# Mutating a minibinder against TolC

The target was TolC, an outer membrane protein of Gammaproteobacteria that forms the exit channel of several efflux pumps.

Target sequence: MVNSQVKQAQYNFVGASEQLESAHRSVVQTVRSSFNNINASISSINAYKQAVVSAQSSLDAMEAGYSVGTRTIVDVLDATTTLYEAKQQLANARYTYLINQFKYQIRAGYAERAGSARA

Starting minibinder, 71 residues: MSKKEKIALILRAIKRIPAEPEEAAAIGQEVADALSPEDTEDVRAALADPNATPMDFAKAMKRSVLKIKSQ

The site was a helical surface on TolC where hydrophobic I73, V76 and L77 and aromatic Y84 lay alongside polar T80 and T81 and acidic E63. From helix 1 of the starting binder, L11, I14 and I17 met target V76, T80 and Y84 respectively, while K15 formed a salt bridge with target E63. From helix 4, P54 and M55 rested against target Y84, and K62, V65 and L66 gathered around target L77.

All structures and outcomes were computed rather than measured, with each mutant judged by how a predictive model rated its interface.

## 1. P18V

P18V had a negative predicted effect. The proline in binder helix 1 had only grazed target Y84. The mutant could not be placed reliably on TolC, so the contacts did not explain why valine fared worse in this background.

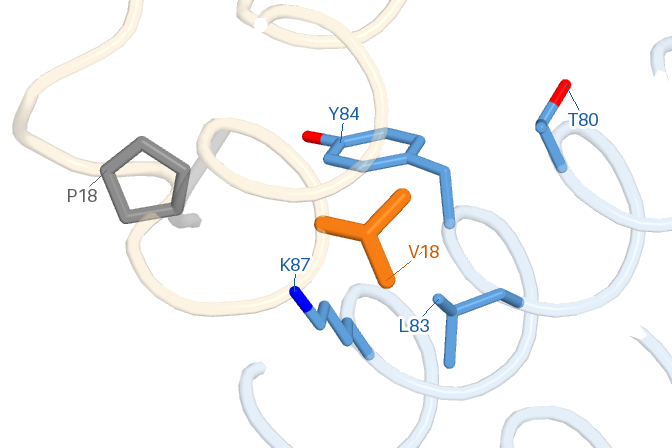
P18V overlaid on the earlier pose near target T80, L83, Y84 and K87, with the old side chain gray, the new one orange and target residues blue. The close-ups each come from a single predicted structure, whose polar contacts are dashed; some don't hold up in repeat predictions, and the text doesn't count them.

## 2. K62V

For K62V, the predicted effect was negative. In binder helix 4, lysine had leaned on target L77 and hydrogen bonded to T81. The mutant's position was uncertain, but valine's shorter reach and lack of a polar tip were plausible causes.

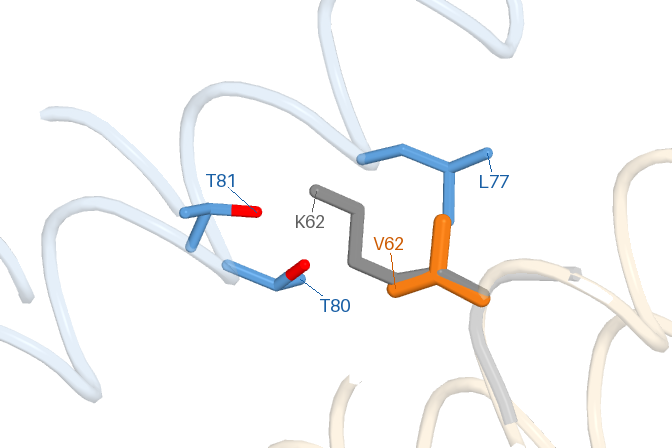
K62V overlaid on the earlier pose, beside target L77, T80 and T81.

## 3. I7V, A19L and P54I

Together, I7V, A19L and P54I gave a negative predicted effect. Binder I7 and A19, in helix 1, had made only glancing contacts, while P54 had rested on target Y84. Without a dependable model of the complex, no single mutation could be blamed.

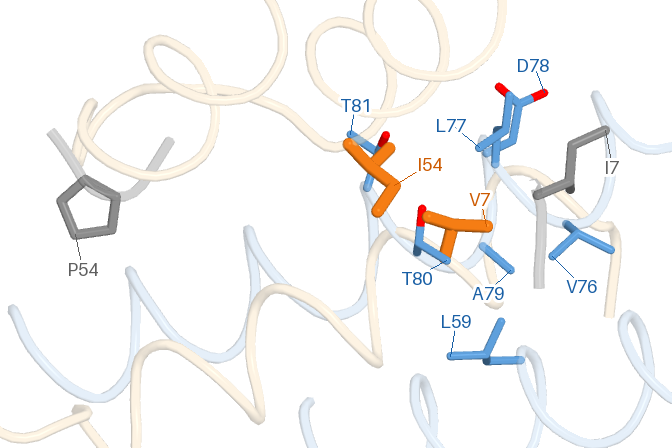
I7V and P54I overlaid on the earlier pose, with target residues including V76, L77, T80 and T81.

## 4. A19D and K69L

The predicted effect of A19D with K69L was negative, and the starting design remained the best so far. Binder A19 had skimmed target Y84, Q88 and A91, and K69, in helix 4, had skimmed target Y66 and I73. Both mutations made the binder's charge more negative, but no reliable arrangement emerged to show whether that mattered.

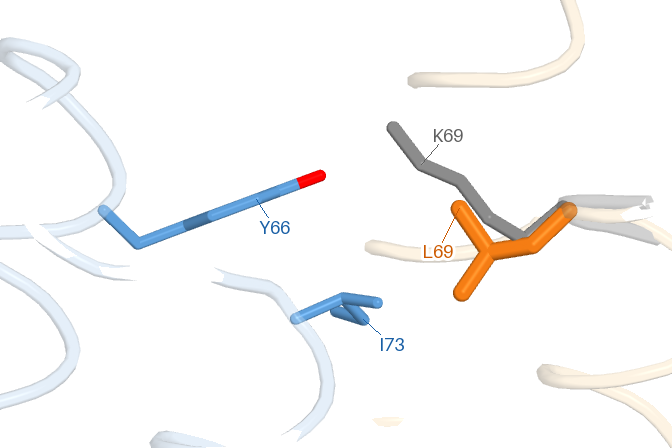
K69L overlaid on the earlier pose, near target Y66 and I73.

## 5. A58M

A58M produced a large positive predicted effect. Alanine in binder helix 4 had made no consistent contact, whereas methionine reached target Y84. Its long, flexible side chain probably filled empty space beside the aromatic ring. This lone mutation was carried forward as the best design so far.

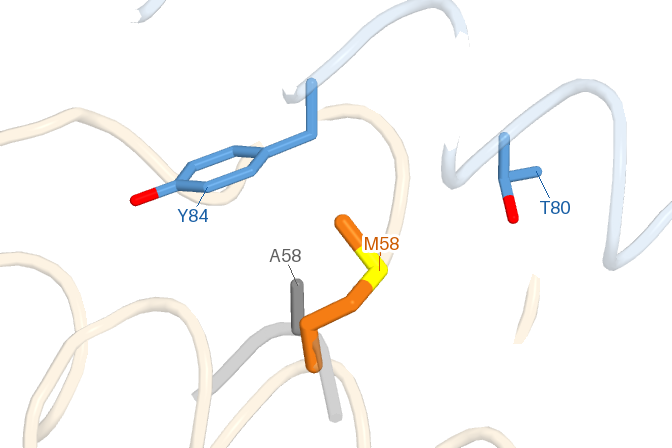
A58M beside target T80 and Y84.

## 6. I14R, A19Q and K69W

Combining I14R, A19Q and K69W had a positive predicted effect, and all three were kept. Binder I14 had lain against target T80. Arginine instead lay along target L77 and hydrogen bonded to its backbone and to T81, using both its hydrocarbon stem and its polar tip. Binder Q19 settled against target Y84 and Q88, and binder W69 against target I73, where their predecessors had hardly made contact.

Elsewhere, binder L11 gained target L77, binder M58 gained target T80, and binder K62 traded its hydrogen bond to target T81 for a salt bridge with D78. The credit could not be divided among the mutations.

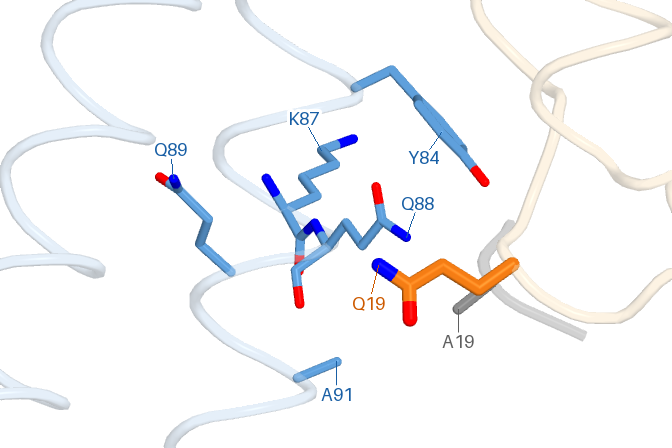
A19Q among target Y84, K87, Q88 and A91.

## 7. K15L, Q19Y and M58W

With K15L, Q19Y and M58W, the predicted effect was strongly negative. Leucine could not preserve binder K15's salt bridge to target E63. The new rings might also have crowded target Y84, which binder Q19 and M58 had both contacted. These remained inferences, because the mutant had no trustworthy placement.

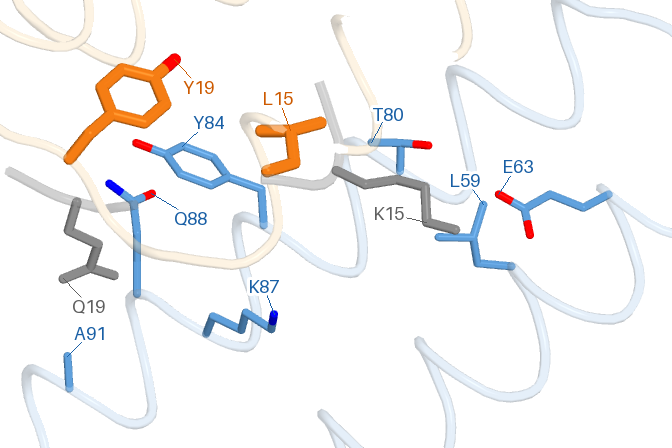
Q19Y and K15L, with target residues including L59, E63, Y84 and Q88.

## 8. R14F and I17W

R14F and I17W had a large negative predicted effect, and the binder's position became uncertain. Phenylalanine could not supply arginine's hydrogen bonds to target T81 and the L77 backbone. Tryptophan may also have been too bulky where binder I17 had met target Y84.

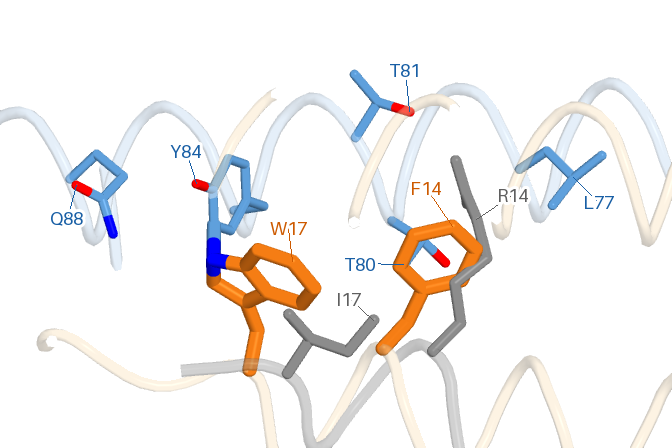
R14F and I17W near target L77, T80, T81, Y84 and Q88.

## 9. R14V and Q19D

A strongly negative predicted effect followed R14V and Q19D. Valine lacked the length and polar tip with which arginine had engaged target L77 and T81. Aspartate was a shorter, charged replacement for the glutamine beside target Y84 and Q88. The complex was too uncertain to reveal new contacts.

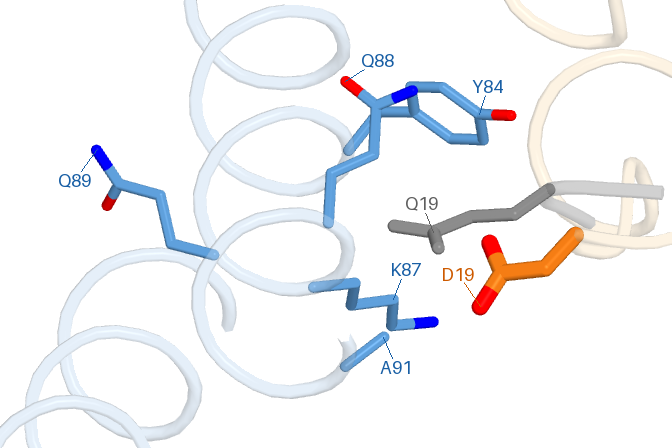
Q19D near target Y84, K87, Q88 and A91.

## 10. K15I, Q19H and M58W

K15I, Q19H and M58W were strongly negative in their predicted effect, leaving mutant 6 as the best design so far. Like mutant 7, this one could not be positioned with confidence. Both removed the lysine that paired with target E63 and put tryptophan where methionine had met target T80 and Y84, so those possible causes could not be separated.

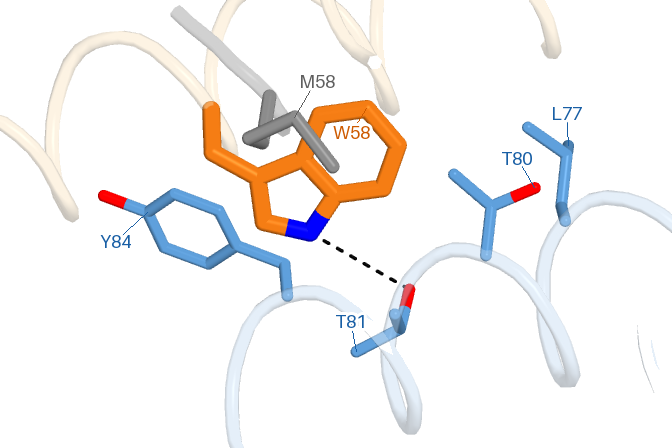
M58W beside target L77, T80, T81 and Y84.

## 11. P18V and Q19A

The predicted effect of P18V with Q19A was positive, making this the best design so far. Where proline had only brushed target Y84, valine nestled against target L83, Y84 and K87. Alanine gave up glutamine's contacts with target Y84 and Q88, while binder P21 gained target Y84 and binder M55 gained target T81.

P18V had been unfavorable in mutant 1, which also had alanine at position 19. The value of this valine therefore appeared to depend on the mutations kept in between.

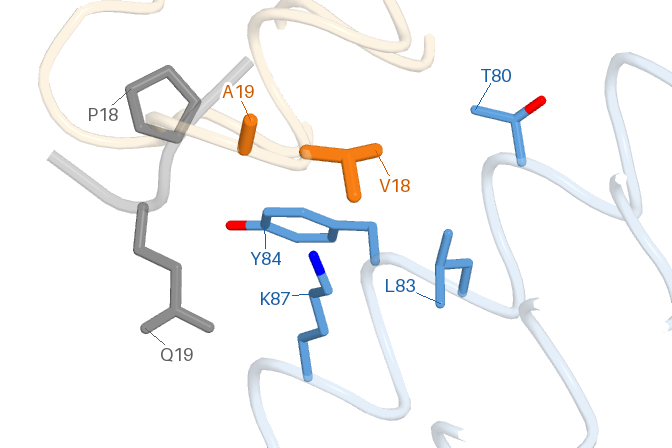
P18V and Q19A near target T80, L83, Y84 and K87, with the old binder overlaid on the new pose.

## 12. R14L and L66Q

Pairing R14L with L66Q gave a large negative predicted effect. Binder L14 lacked arginine's hydrogen bonds and only grazed target L77 and T80. In binder helix 4, polar Q66 skimmed target V74 and L77, where leucine had sat firmly against the latter. Binder L11 also lost target L77, suggesting a general loosening around that hydrophobic residue.

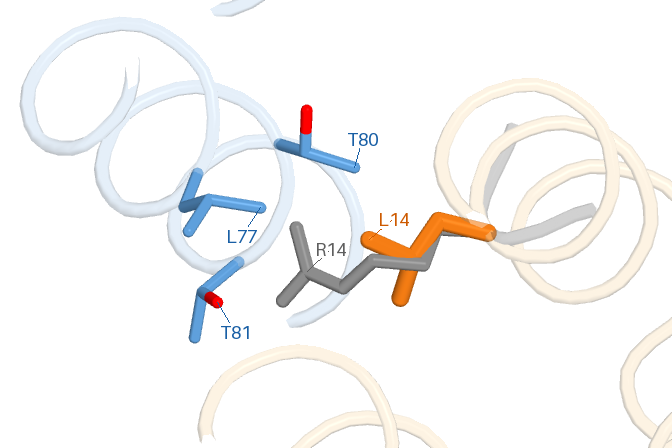
R14L beside target L77, T80 and T81.

## 13. R14M

On its own, R14M had a negative predicted effect. Methionine preserved contact with target L77 and T80 but lost the hydrogen bonds to T81 and the L77 backbone. Binder L11 and M55 also lost their respective contacts with target L77 and T81. This single mutation gave the clearest sign that length was not enough at position 14, and that arginine's polar tip probably helped seat the binder.

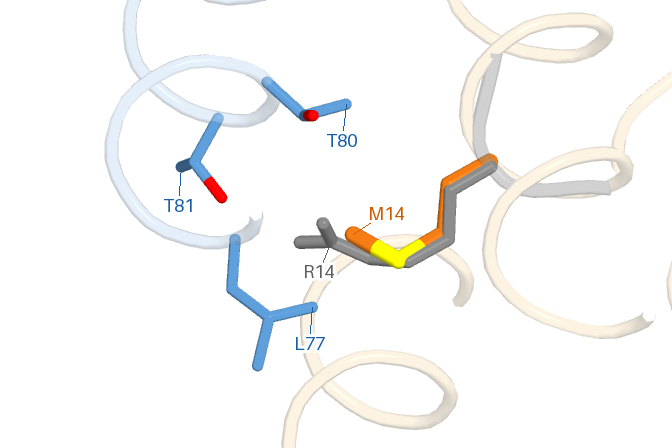
R14M beside target L77, T80 and T81.

## 14. R14N, M58H and K62Y

For R14N, M58H and K62Y, the predicted effect was strongly negative. The short asparagine scarcely reached target T80. Histidine kept methionine's contact with target T80 and added a hydrogen bond to T81, while tyrosine stayed against target L77 and replaced the salt bridge to D78 with a hydrogen bond.

Binder L11 lost target V76, and binder M55 lost target T81 and E85. The new hydrogen bonds apparently could not offset the losses.

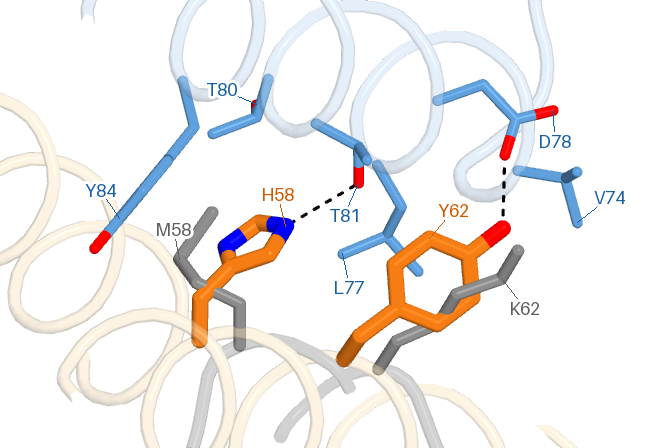
M58H and K62Y, with target residues including L77, D78, T80 and T81.

## 15. V18F and M58N

V18F and M58N brought a large negative predicted effect. Phenylalanine met target T80 and Y84 but lost valine's contacts with target L83 and K87, and asparagine did not maintain methionine's contact with target T80. Binder L11 came away from target V76 and L77, and binder K15 fitted less closely against target E63. The larger ring may have displaced helix 1, though neither mutation was tested alone.

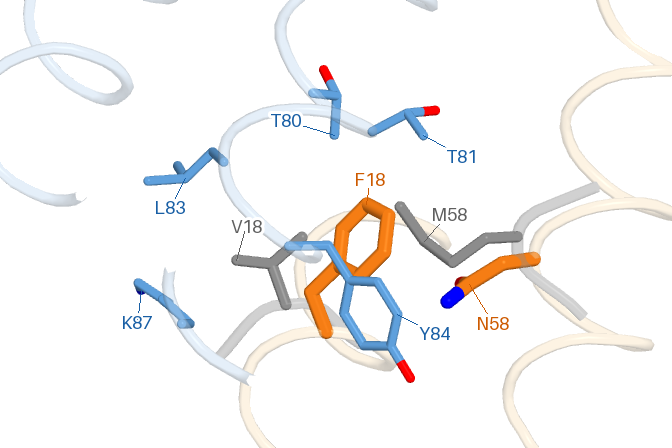
V18F and M58N near target T80, T81, L83, Y84 and K87.

## 16. I7T and R14Y

The predicted effect of I7T and R14Y was negative. Threonine retained isoleucine's contact with target I73. Tyrosine reproduced much of arginine's role, lying against target L77 and T80 and hydrogen bonding to T81, but missed the bond to the L77 backbone. Binder L11, K15 and M58 also lost close packing with target L77, E63 and T80 respectively. Tyrosine seemed an incomplete substitute, although I7T could have contributed.

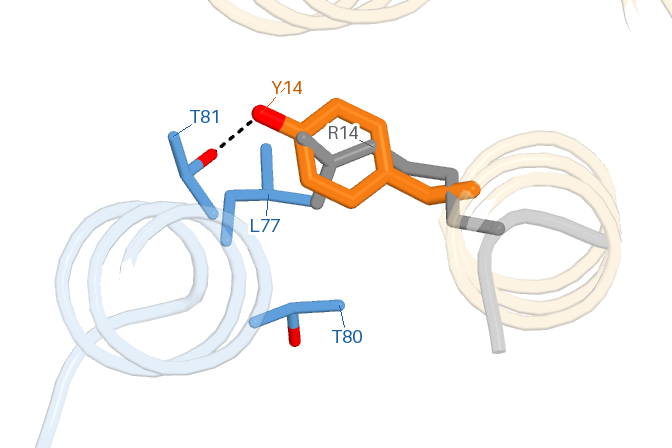
R14Y beside target L77, T80 and T81.

## 17. P21A

P21A alone had a strongly negative predicted effect. This proline, in a binder loop, had rested against target Y84, and without it no dependable complex was predicted. Proline both restricts the backbone and fits well against aromatic rings, so alanine may have cost loop shape as well as contact.

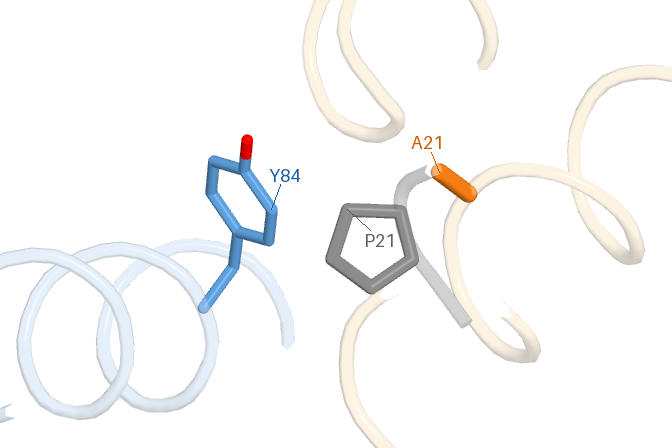
P21A overlaid on the earlier pose, beside target Y84.

## 18. L11W, M58W and K62H

Introducing L11W, M58W and K62H had a large negative predicted effect. Binder L11 had fitted against target I73, V76 and L77, and binder M58 against target T80, so the tryptophans may have overfilled the interface. Histidine, shorter than lysine and mostly neutral, was unlikely to preserve the salt bridge to target D78. The mutant's uncertain placement left these explanations tentative.

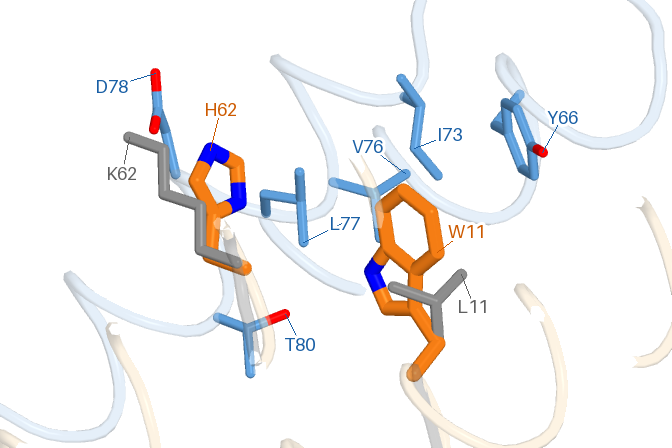
L11W and K62H overlaid on the earlier pose, with target residues including I73, V76, L77 and D78.

## The best design and what the predictions favored

Mutant 11 was the best overall, ranking far above the start with a confidently predicted interface. It carried I14R, P18V, A58M and K69W, with position 19 back at alanine.

Final sequence: MSKKEKIALILRARKRIVAEPEEAAAIGQEVADALSPEDTEDVRAALADPNATPMDFMKAMKRSVLKIWSQ

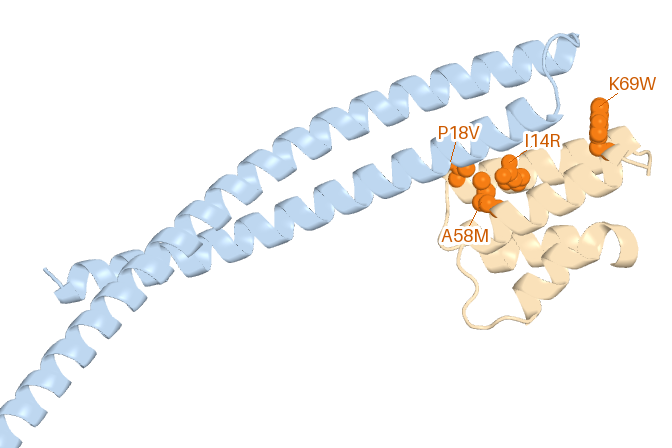
The final complex, with the target pale blue, the binder pale orange and side chains that differ from the start shown as orange spheres.

The predictions favored hydrophobic cover at both ends of the site. Binder I7, L11, V65, L66 and W69 covered the patch formed by target I73, V76 and L77, while binder V18, P21, P54 and M55 surrounded target Y84. Between them, binder M58 met target T80. Single mutations supported a flexible methionine at 58 and a rigid proline at 21, whereas compact valine at 18 was favored only alongside other changes.

Long, positively charged binder side chains supplied the polar contacts: R14 to target T81 and the L77 backbone, K15 to target E63, and K62 to target D78. Single mutations backed R14 and K62, while the evidence for K15 came only from combinations.

The predictions argued against shortening or neutralizing these charged residues and against removing the loop proline. Combinations placing large aromatic rings at binder positions 11, 17, 18 or 58, or polar residues at 58 or 66, also fared poorly. The favored design used moderately sized nonpolar side chains in the middle of the interface, with long basic ones reaching TolC's polar groups.